User: What is the target?

Reply: It is an AlpA family phage regulatory protein from Rhodobacterales, possibly just one domain of it. The binder is a 126-residue nanobody.

User: These are the sequences.

Target: MTQNATKSDLDTAARSKSGPDSLNGQTFLRDTQVAQRYGVSRVTIWRWVKDGHAFPKPIKLTDAVTRWKLSDLEAWEAARAAA

Starting nanobody: QVQLVESGGGLVQAGGSLRLSCAVSGRLLSNAMMGWFRQAPGKEREFVATITRLAGITLYADSVKGRFTISRDTAKNMVFLQMNSLKIEDTALYYCAVRQNVRGDDDSAPSVYDYWGQGTQVTVSS

A model of the two together, with the target as the first chain:
């Protein structure tokens, strides 16, 4: 297993972590972006994942990259507005 | 630049109910946090309740849990506080407040809120 692609992998991961990504029309958000969306801290977002509100769980895009689907967040928001 | 106007205060007997309203005008971000604080004579302004604008997640001071309910109407940019089972100790000037950016983890601290209304008086008599 070569690790010479590690620099290229790190560059990709850094770009993936800098802002919202879009793949096949689906937008993906990292924890800092999700926190900013709801006006709370990153700690609070992870607490919501763990402890309730039926908050959407993130998905793995790769072994090193975990993100929320914007569509999942929007569906959750709509369900809360109806409640 | 956000402006807040509270209404609904007044005189009420202990055990009674009041509903406070806060009309928010100006540019309110979807990620805003909105809240109610109160200040009794001779005391510091204290946290009552907050709600996240987009998600509607609430937080309450222990002294009001089970008696007060915060809610919002995002289409009308309004925030409400339903106050039930009112006690003499609830007498205070009630302020609506808005925070538009995250400032740490303490949503109950008055210092992290950017915009404040003029307040509406709630007086609870025996």
């Amino acid at each position: 297993m070569t690790q010479n692609a590690t620099k290229s992998d790190l560059d990709t991961a850094a770009r993936s972590k800098s802002g919202p990504d879009s793949l096949n029309g689906q937008t993906f958000l990292r924890d800092t972006q999700v926190a900013q969306r709801y006006g709370v801290s990153r700690v609070t977002i992870w607490r919501w994942v763990k402890d309730g509100h039926a908050f959407p769980k993130p998905i793995k895009l790769t072994d090193a990259v975990t993100r929320w689907k914007l569509s999942d967040l929007e569906a959750w928001e709509a369900a809360r507005a109806a409640a | 630049q956000v402006q807040l106007v509270e209404s609904g205060g007044g005189l009420v007997q202990a055990g009674g109910s009041l509903r406070l309203s806060c009309a928010v005008s100006g540019r309110l971000l979807s990620n805003a946090m909105m809240g109610w604080f109160r200040q009794a004579p001779g005391k510091e302004r204290e946290f009552v309740a907050t709600i996240t604008r987009l998600a509607g997640i609430t937080l309450y001071a222990d002294s009001v849990k089970g008696r007060f309910t915060i809610s919002r109407d995002t289409a009308k940019n309004m925030v409400f506080l339903q106050m039930n089972s009112l006690k003499i100790e609830d007498t205070a000037l009630y302020y609506c407040a808005v925070r538009q950016n995250v400032r740490g983890d303490d949503d109950s601290a008055p210092s992290v809120y950017d915009y404040w209304g003029q307040g509406t008086q709630v007086t609870v008599s025996s």

Where is the site?

Reply: It spans the target's helical residues A35, Q36, R37, Y38, V43, T44, W48, W76, E77 and R80, and its loop residues G39, V40, S41 and H53. Numbering is sequential along each chain, with no antibody scheme. All structures and binding outcomes here are predictions, untested by experiment.

Each trial makes one or more swaps in the nanobody and is compared with the parent, the best design so far. The first parent is the starting sequence, which the model cannot place reliably on the target.

User: What does L54I in CDR2 do?

Reply: It ranks lower than the parent. Isoleucine keeps the size and hydrophobicity of leucine but branches closer to the backbone. Neither version has a dependable pose, so there are no contacts to explain the drop.

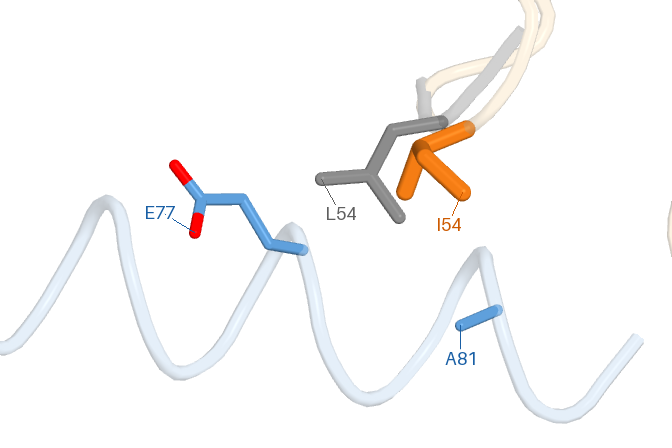
L54I near target E77 and A81, with the old binder overlaid on the new pose; in close-ups the old side chain is gray, the new one orange and target residues blue. These views use one predicted model apiece and draw its polar contacts as dashes; the text follows the consensus of the predictions, so the two can differ.

User: And L54S together with D105Y in CDR3?

Reply: The calculation disfavors the pair. One swap makes a hydrophobic side chain small and polar, and the other trades a negative charge for an aromatic ring. The binding position stays uncertain, and their effects cannot be separated.

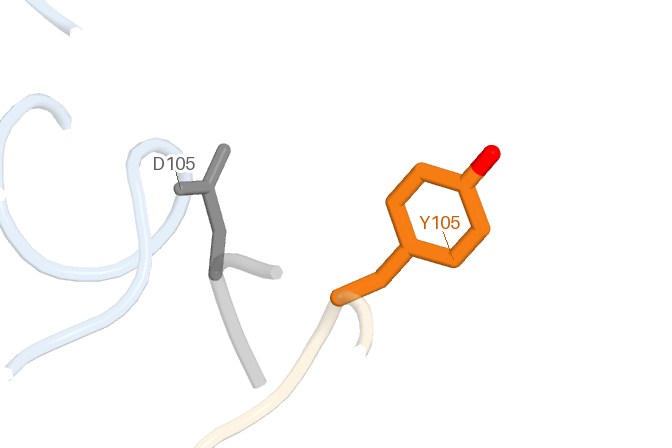
D105Y, with the old binder overlaid on the new pose and no target residue near enough to draw.

User: How does R99I in CDR3 fare?

Reply: Predicted affinity decreases. A long, positively charged hydrogen-bond donor becomes a compact hydrocarbon, but without a settled pose I cannot point to a lost interaction.

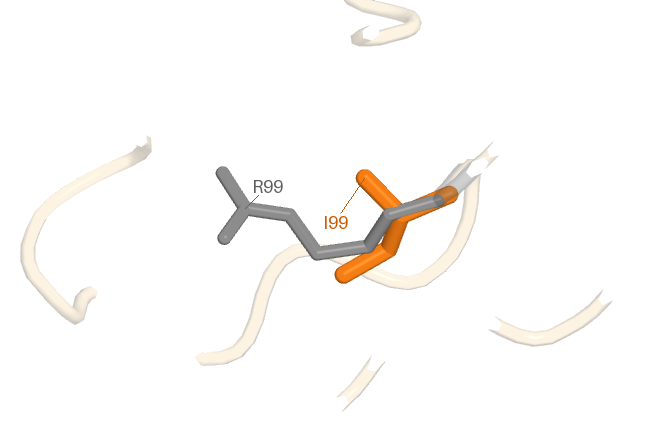
R99I, with the old binder overlaid on the new pose and no target residue within drawing range.

User: What about S30Y in CDR1?

Reply: This also ranks lower. Tyrosine offers much more surface than serine while keeping a hydroxyl, yet the nanobody still finds no convincing place on the target.

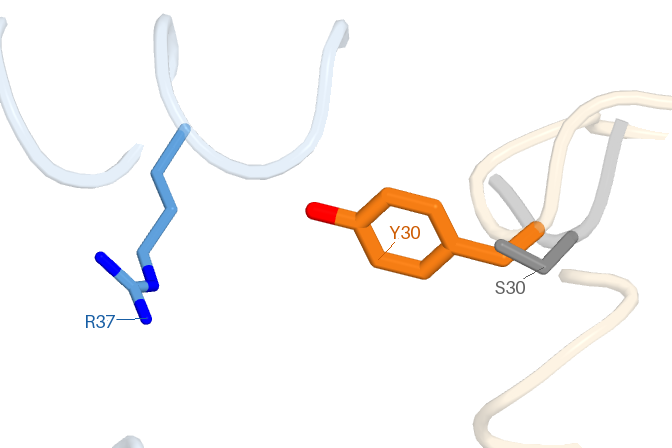
S30Y near target R37, with the old binder overlaid on the new pose.

User: Suppose N31D in CDR1 is combined with L54I?

Reply: The modelled interface deteriorates. Aspartate replaces a neutral amide with a negative charge, and the pose remains unresolved. Since L54I loses ground by itself, this says little about N31D.

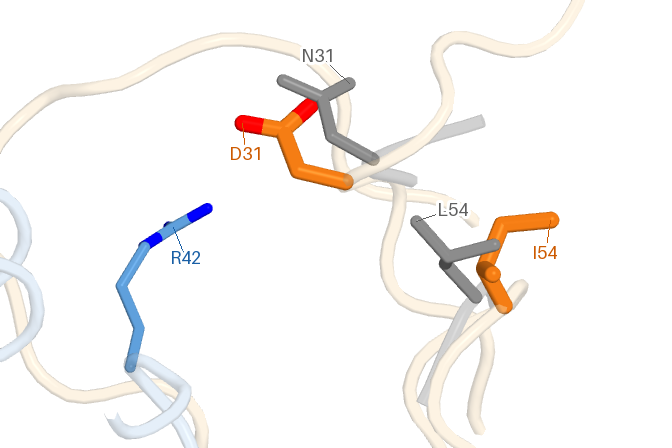
N31D and L54I with target R42, the old binder overlaid on the new pose.

User: What happens with D105L alone?

Reply: It is disfavored by the calculation. Leucine removes the charge from this CDR3 position, as tyrosine does, and again no trustworthy contacts emerge to say why it fares worse.

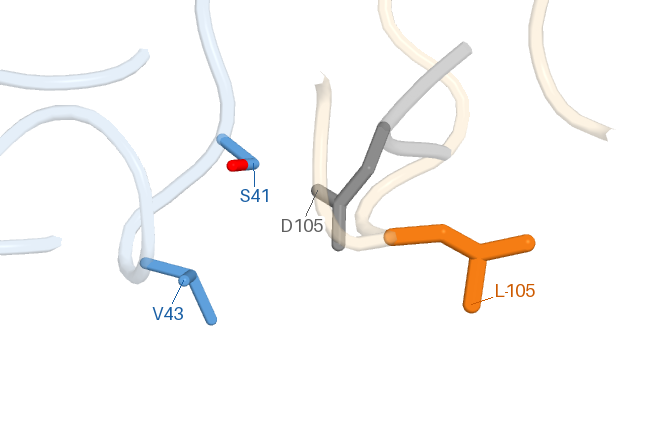
D105L with target S41 and V43.

User: How about I57W in CDR2 with V102L in CDR3?

Reply: Predicted affinity goes down. Both swaps enlarge hydrophobic side chains, which can help where there is space to fill. Here the placement is still too uncertain to judge the fit of either.

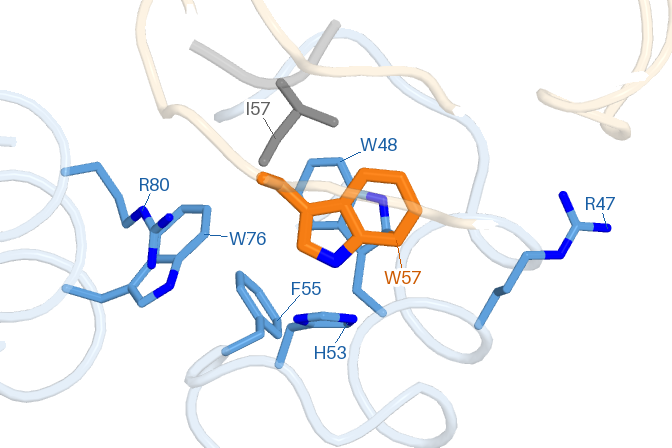
I57W with target R47, W48, H53, F55, W76 and R80.

User: What does G56A in CDR2 give?

Reply: The modelled interface improves, and this becomes the parent. The nanobody now has a credible pose, although A56 itself only grazes target R80. Such a light touch hardly explains the gain. Alanine permits fewer backbone shapes than glycine, so it may steady CDR2 in a useful conformation.

In this pose, CDR2 lies against the target's aromatic residues Y38, W48, H53 and W76, while CDR3 meets the stretch from G39 to T44.

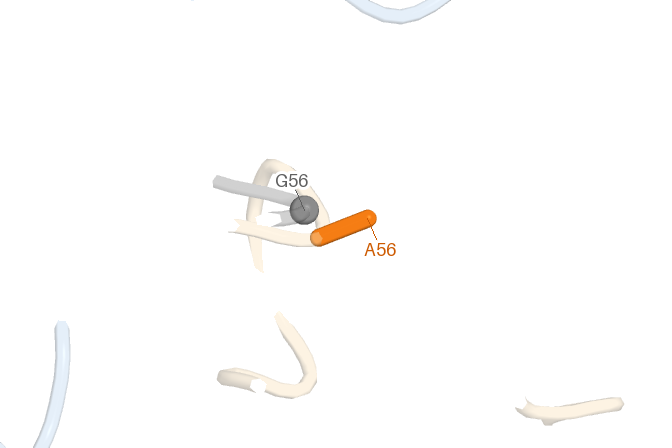
G56A, with no target residue close enough to be drawn.

User: With A56 in place, what about D105R and D107N in CDR3?

Reply: They rank far lower. In the parent, D105 rests against target V43 and hydrogen-bonds through its backbone to S41. D107 nestles against target V40 and S41, with hydrogen bonds to S41, including its backbone, and to T44. The variant loses its reliable pose.

A carboxylate suits a cluster of hydroxyl and backbone NH donors, so neutral asparagine may be a poorer partner there. The charge reversal at 105 could equally be responsible.

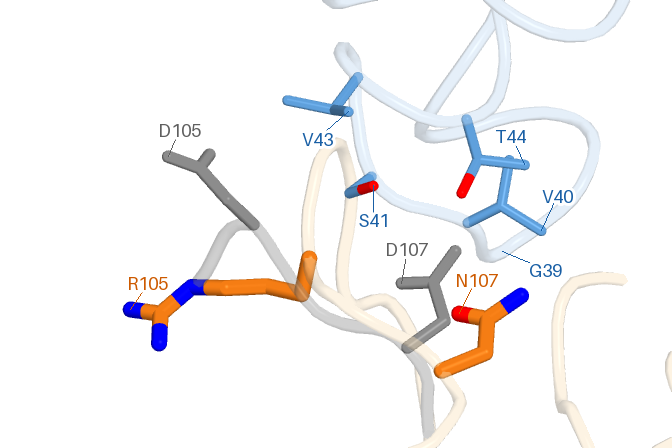
D107N and D105R overlaid on the parent's pose, with target G39, V40, S41, V43 and T44.

User: And A55Q with A56R in CDR2?

Reply: Predicted affinity decreases sharply. The parent's A55 sits against target W76 and makes a backbone hydrogen bond to R80, which A56 also brushes. With the swaps, the model no longer settles on a placement. Longer side chains may crowd this close approach, and the new arginine could repel R80, but neither swap is tested alone.

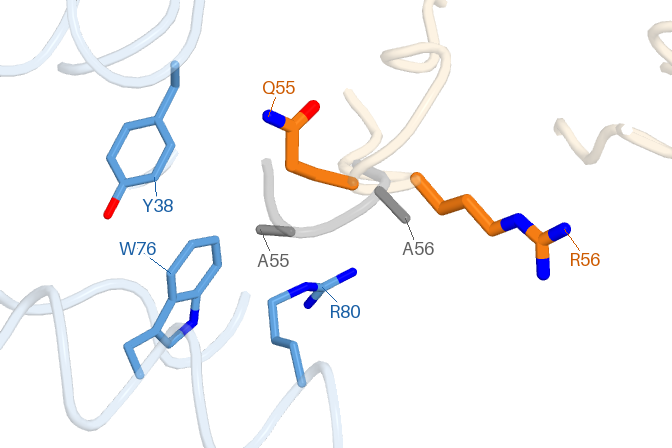
A55Q and A56R with target Y38, W76 and R80.

User: What comes of G104K and D107P in CDR3?

Reply: The calculation strongly disfavors them. G104 has only a glancing contact with target S41 in the parent, whereas D107 is hydrogen-bonded to S41 and T44. Proline has no side-chain acceptor for those bonds, and both swaps restrict the loop's backbone. Either effect might explain why the pose becomes unreliable.

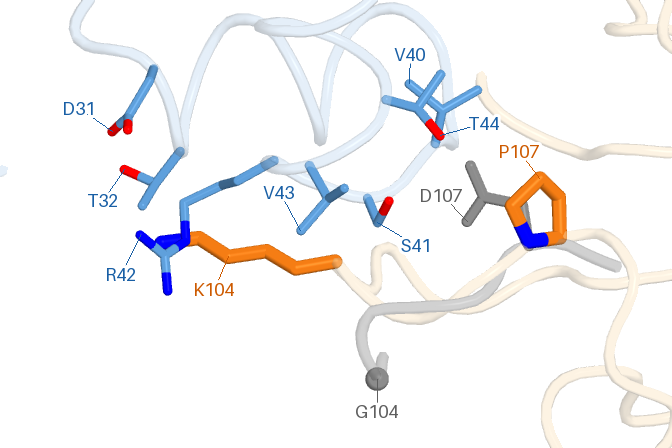
D107P and G104K overlaid on the parent's pose, with target D31, T32, V40, S41, R42, V43 and T44.

User: How do R99E and D107L, both in CDR3, compare?

Reply: The modelled interface deteriorates badly. The parent's R99 hydrogen-bonds to the backbone of target G39, presumably to the carbonyl, to which glutamate cannot donate. Leucine at 107 could still touch target V40 but offers nothing to the hydroxyls of S41 and T44. No dependable pose survives.

Every replacement of D107 so far accompanies a large loss. That suggests the aspartate matters, though a second swap is always present.

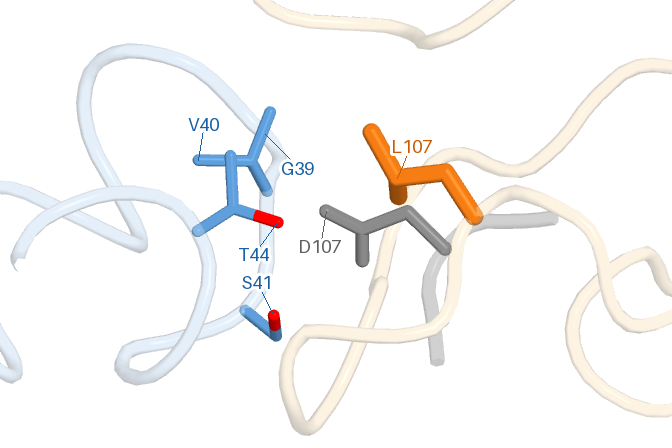
D107L overlaid on the parent's pose, with target G39, V40, S41 and T44.

User: What about T52I and I57S in CDR2?

Reply: This pair ranks well below the parent, and its placement is uncertain. Before the swaps, T52 just reaches target Y38 and V40, and I57 lies against W48, H53 and W76. Serine probably covers those rings poorly, being small and polar. The bulkier isoleucine at 52 may also contribute.

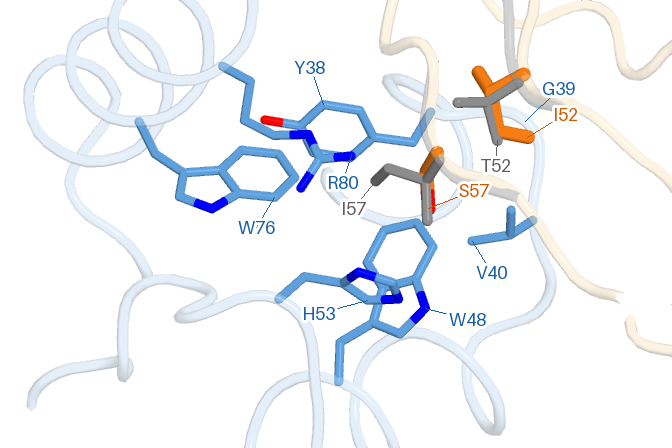
I57S and T52I overlaid on the parent's pose, with target Y38, G39, V40, W48, H53, W76 and R80.

User: And L54V with I57V, also in CDR2?

Reply: Predicted affinity increases greatly, and both swaps enter the parent. L54 touches target R37, Y38 and E77, while V54 keeps Y38 and E77 and lets go of R37. V57 retains isoleucine's partners, W48, H53 and W76.

Neither position gains a partner, so the contacts alone do not account for the gain. Each side chain loses a carbon while staying hydrophobic, which may let the loop seat more comfortably. The credit belongs to the pair.

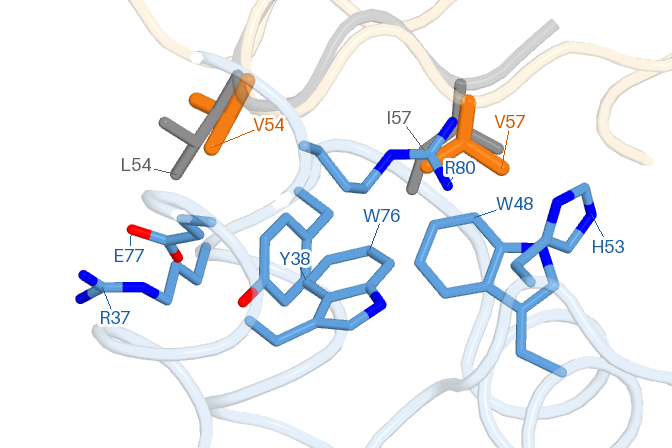
I57V and L54V with target R37, Y38, W48, H53, W76, E77 and R80.

User: From there, what do M33L in CDR1 and N101G in CDR3 do?

Reply: The design ranks higher, so both are carried forward. M33 presses against target V40, whereas L33 only skims G39 and V40. N101 has no persistent contact, and G101 comes lightly up to target G39. Next door, the nanobody's V102 gains a contact with target Q36.

Glycine may let CDR3 bend closer to the target, which would make the benefit indirect. The leucine's share is unknown.

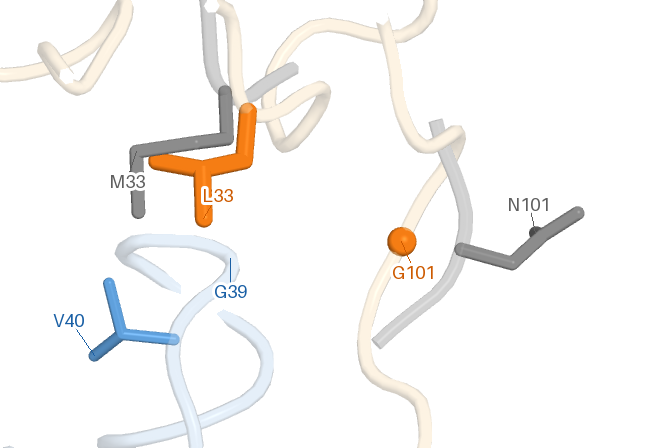
M33L and N101G with target G39 and V40.

User: What is the effect of V54P in CDR2 and V102P in CDR3?

Reply: The modelled interface deteriorates greatly. A pose persists, and P102 meets the same target residues as valine: Q36, G39 and V40. P54 keeps Y38 but loses E77. That seems a small change for so large a drop. Proline also removes a backbone NH and constrains the chain, so either loop may be strained.

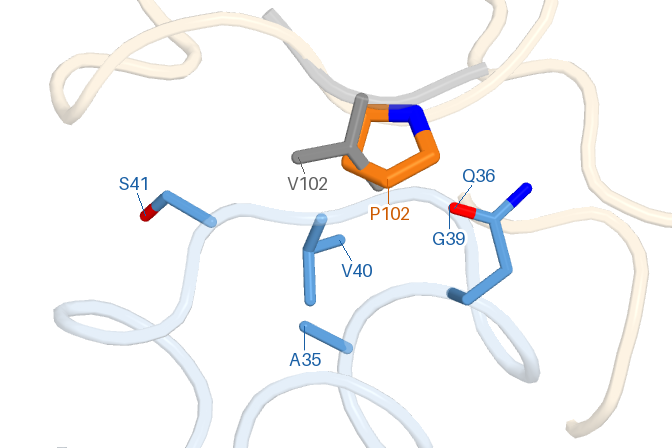
V102P with target A35, Q36, G39, V40 and S41.

User: And V54T in CDR2 with D105L in CDR3?

Reply: They are heavily disfavored by the calculation, and the pose is no longer reliable. In the parent, V54 lies against target Y38 and E77, and D105 has its backbone hydrogen bond to S41. Threonine has valine's shape but replaces a methyl with a hydroxyl, which may suit the Y38 contact less well. Leucine could in principle keep the backbone bond, yet D105L also ranks lower in the starting sequence, so threonine cannot simply take the blame.

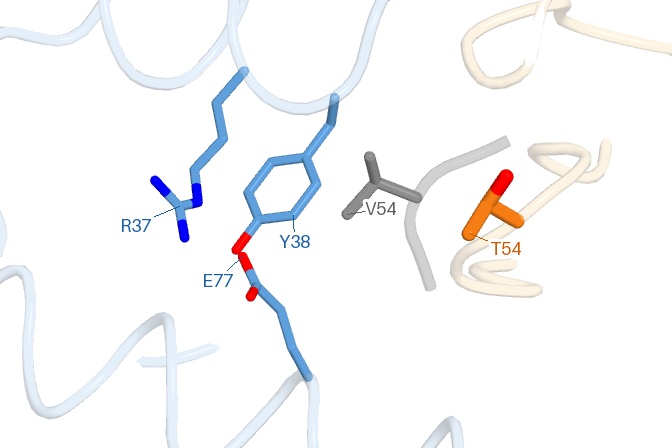
V54T with target R37, Y38 and E77.

User: Which design comes out best overall?

Reply: The one carrying M33L, L54V, G56A, I57V and N101G. It ranks far above the start, with moderate confidence in its predicted interface.

Final nanobody: QVQLVESGGGLVQAGGSLRLSCAVSGRLLSNALMGWFRQAPGKEREFVATITRVAAVTLYADSVKGRFTISRDTAKNMVFLQMNSLKIEDTALYYCAVRQGVRGDDDSAPSVYDYWGQGTQVTVSS

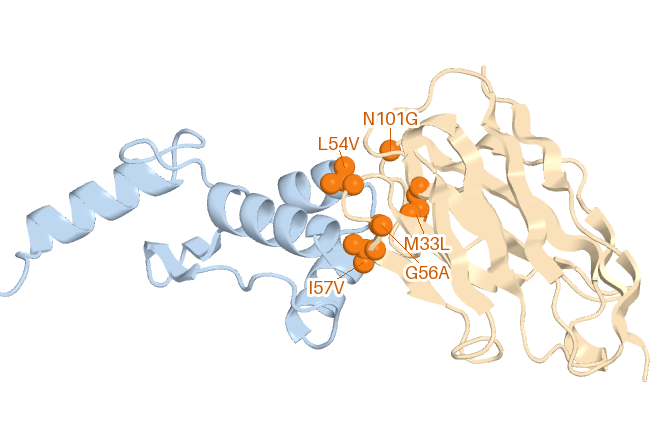
The whole final complex, with the target pale blue, the binder pale orange and side chains that differ from the start as orange spheres.

User: So what does this target want from a binder?

Reply: The predictions favor compact CDR2 side chains against its aromatic surface. The nanobody's V54 meets target Y38 and E77, V57 meets W48, H53 and W76, and T52 rests on W48. A55 also touches W76, and both A55 and A56 hydrogen-bond to target R80 through their backbones.

Along the stretch from Q36 to T44, they favor mainly hydrogen-bonding partners. The nanobody's D107 engages target S41 and T44, and the backbone of D105 also bonds to S41. R99 reaches the backbone of target G39, and N31 that of Q36. Beside the flexible G101, V102 adds hydrophobic contact with target Q36, G39 and V40.

The calculation disfavors designs with long side chains at 55 and 56, polar ones at 54 or 57, prolines at 54 and 102, or replacements for R99, D105 or D107. Most of that evidence comes from paired swaps, so it is firmer for the combinations than for any single position.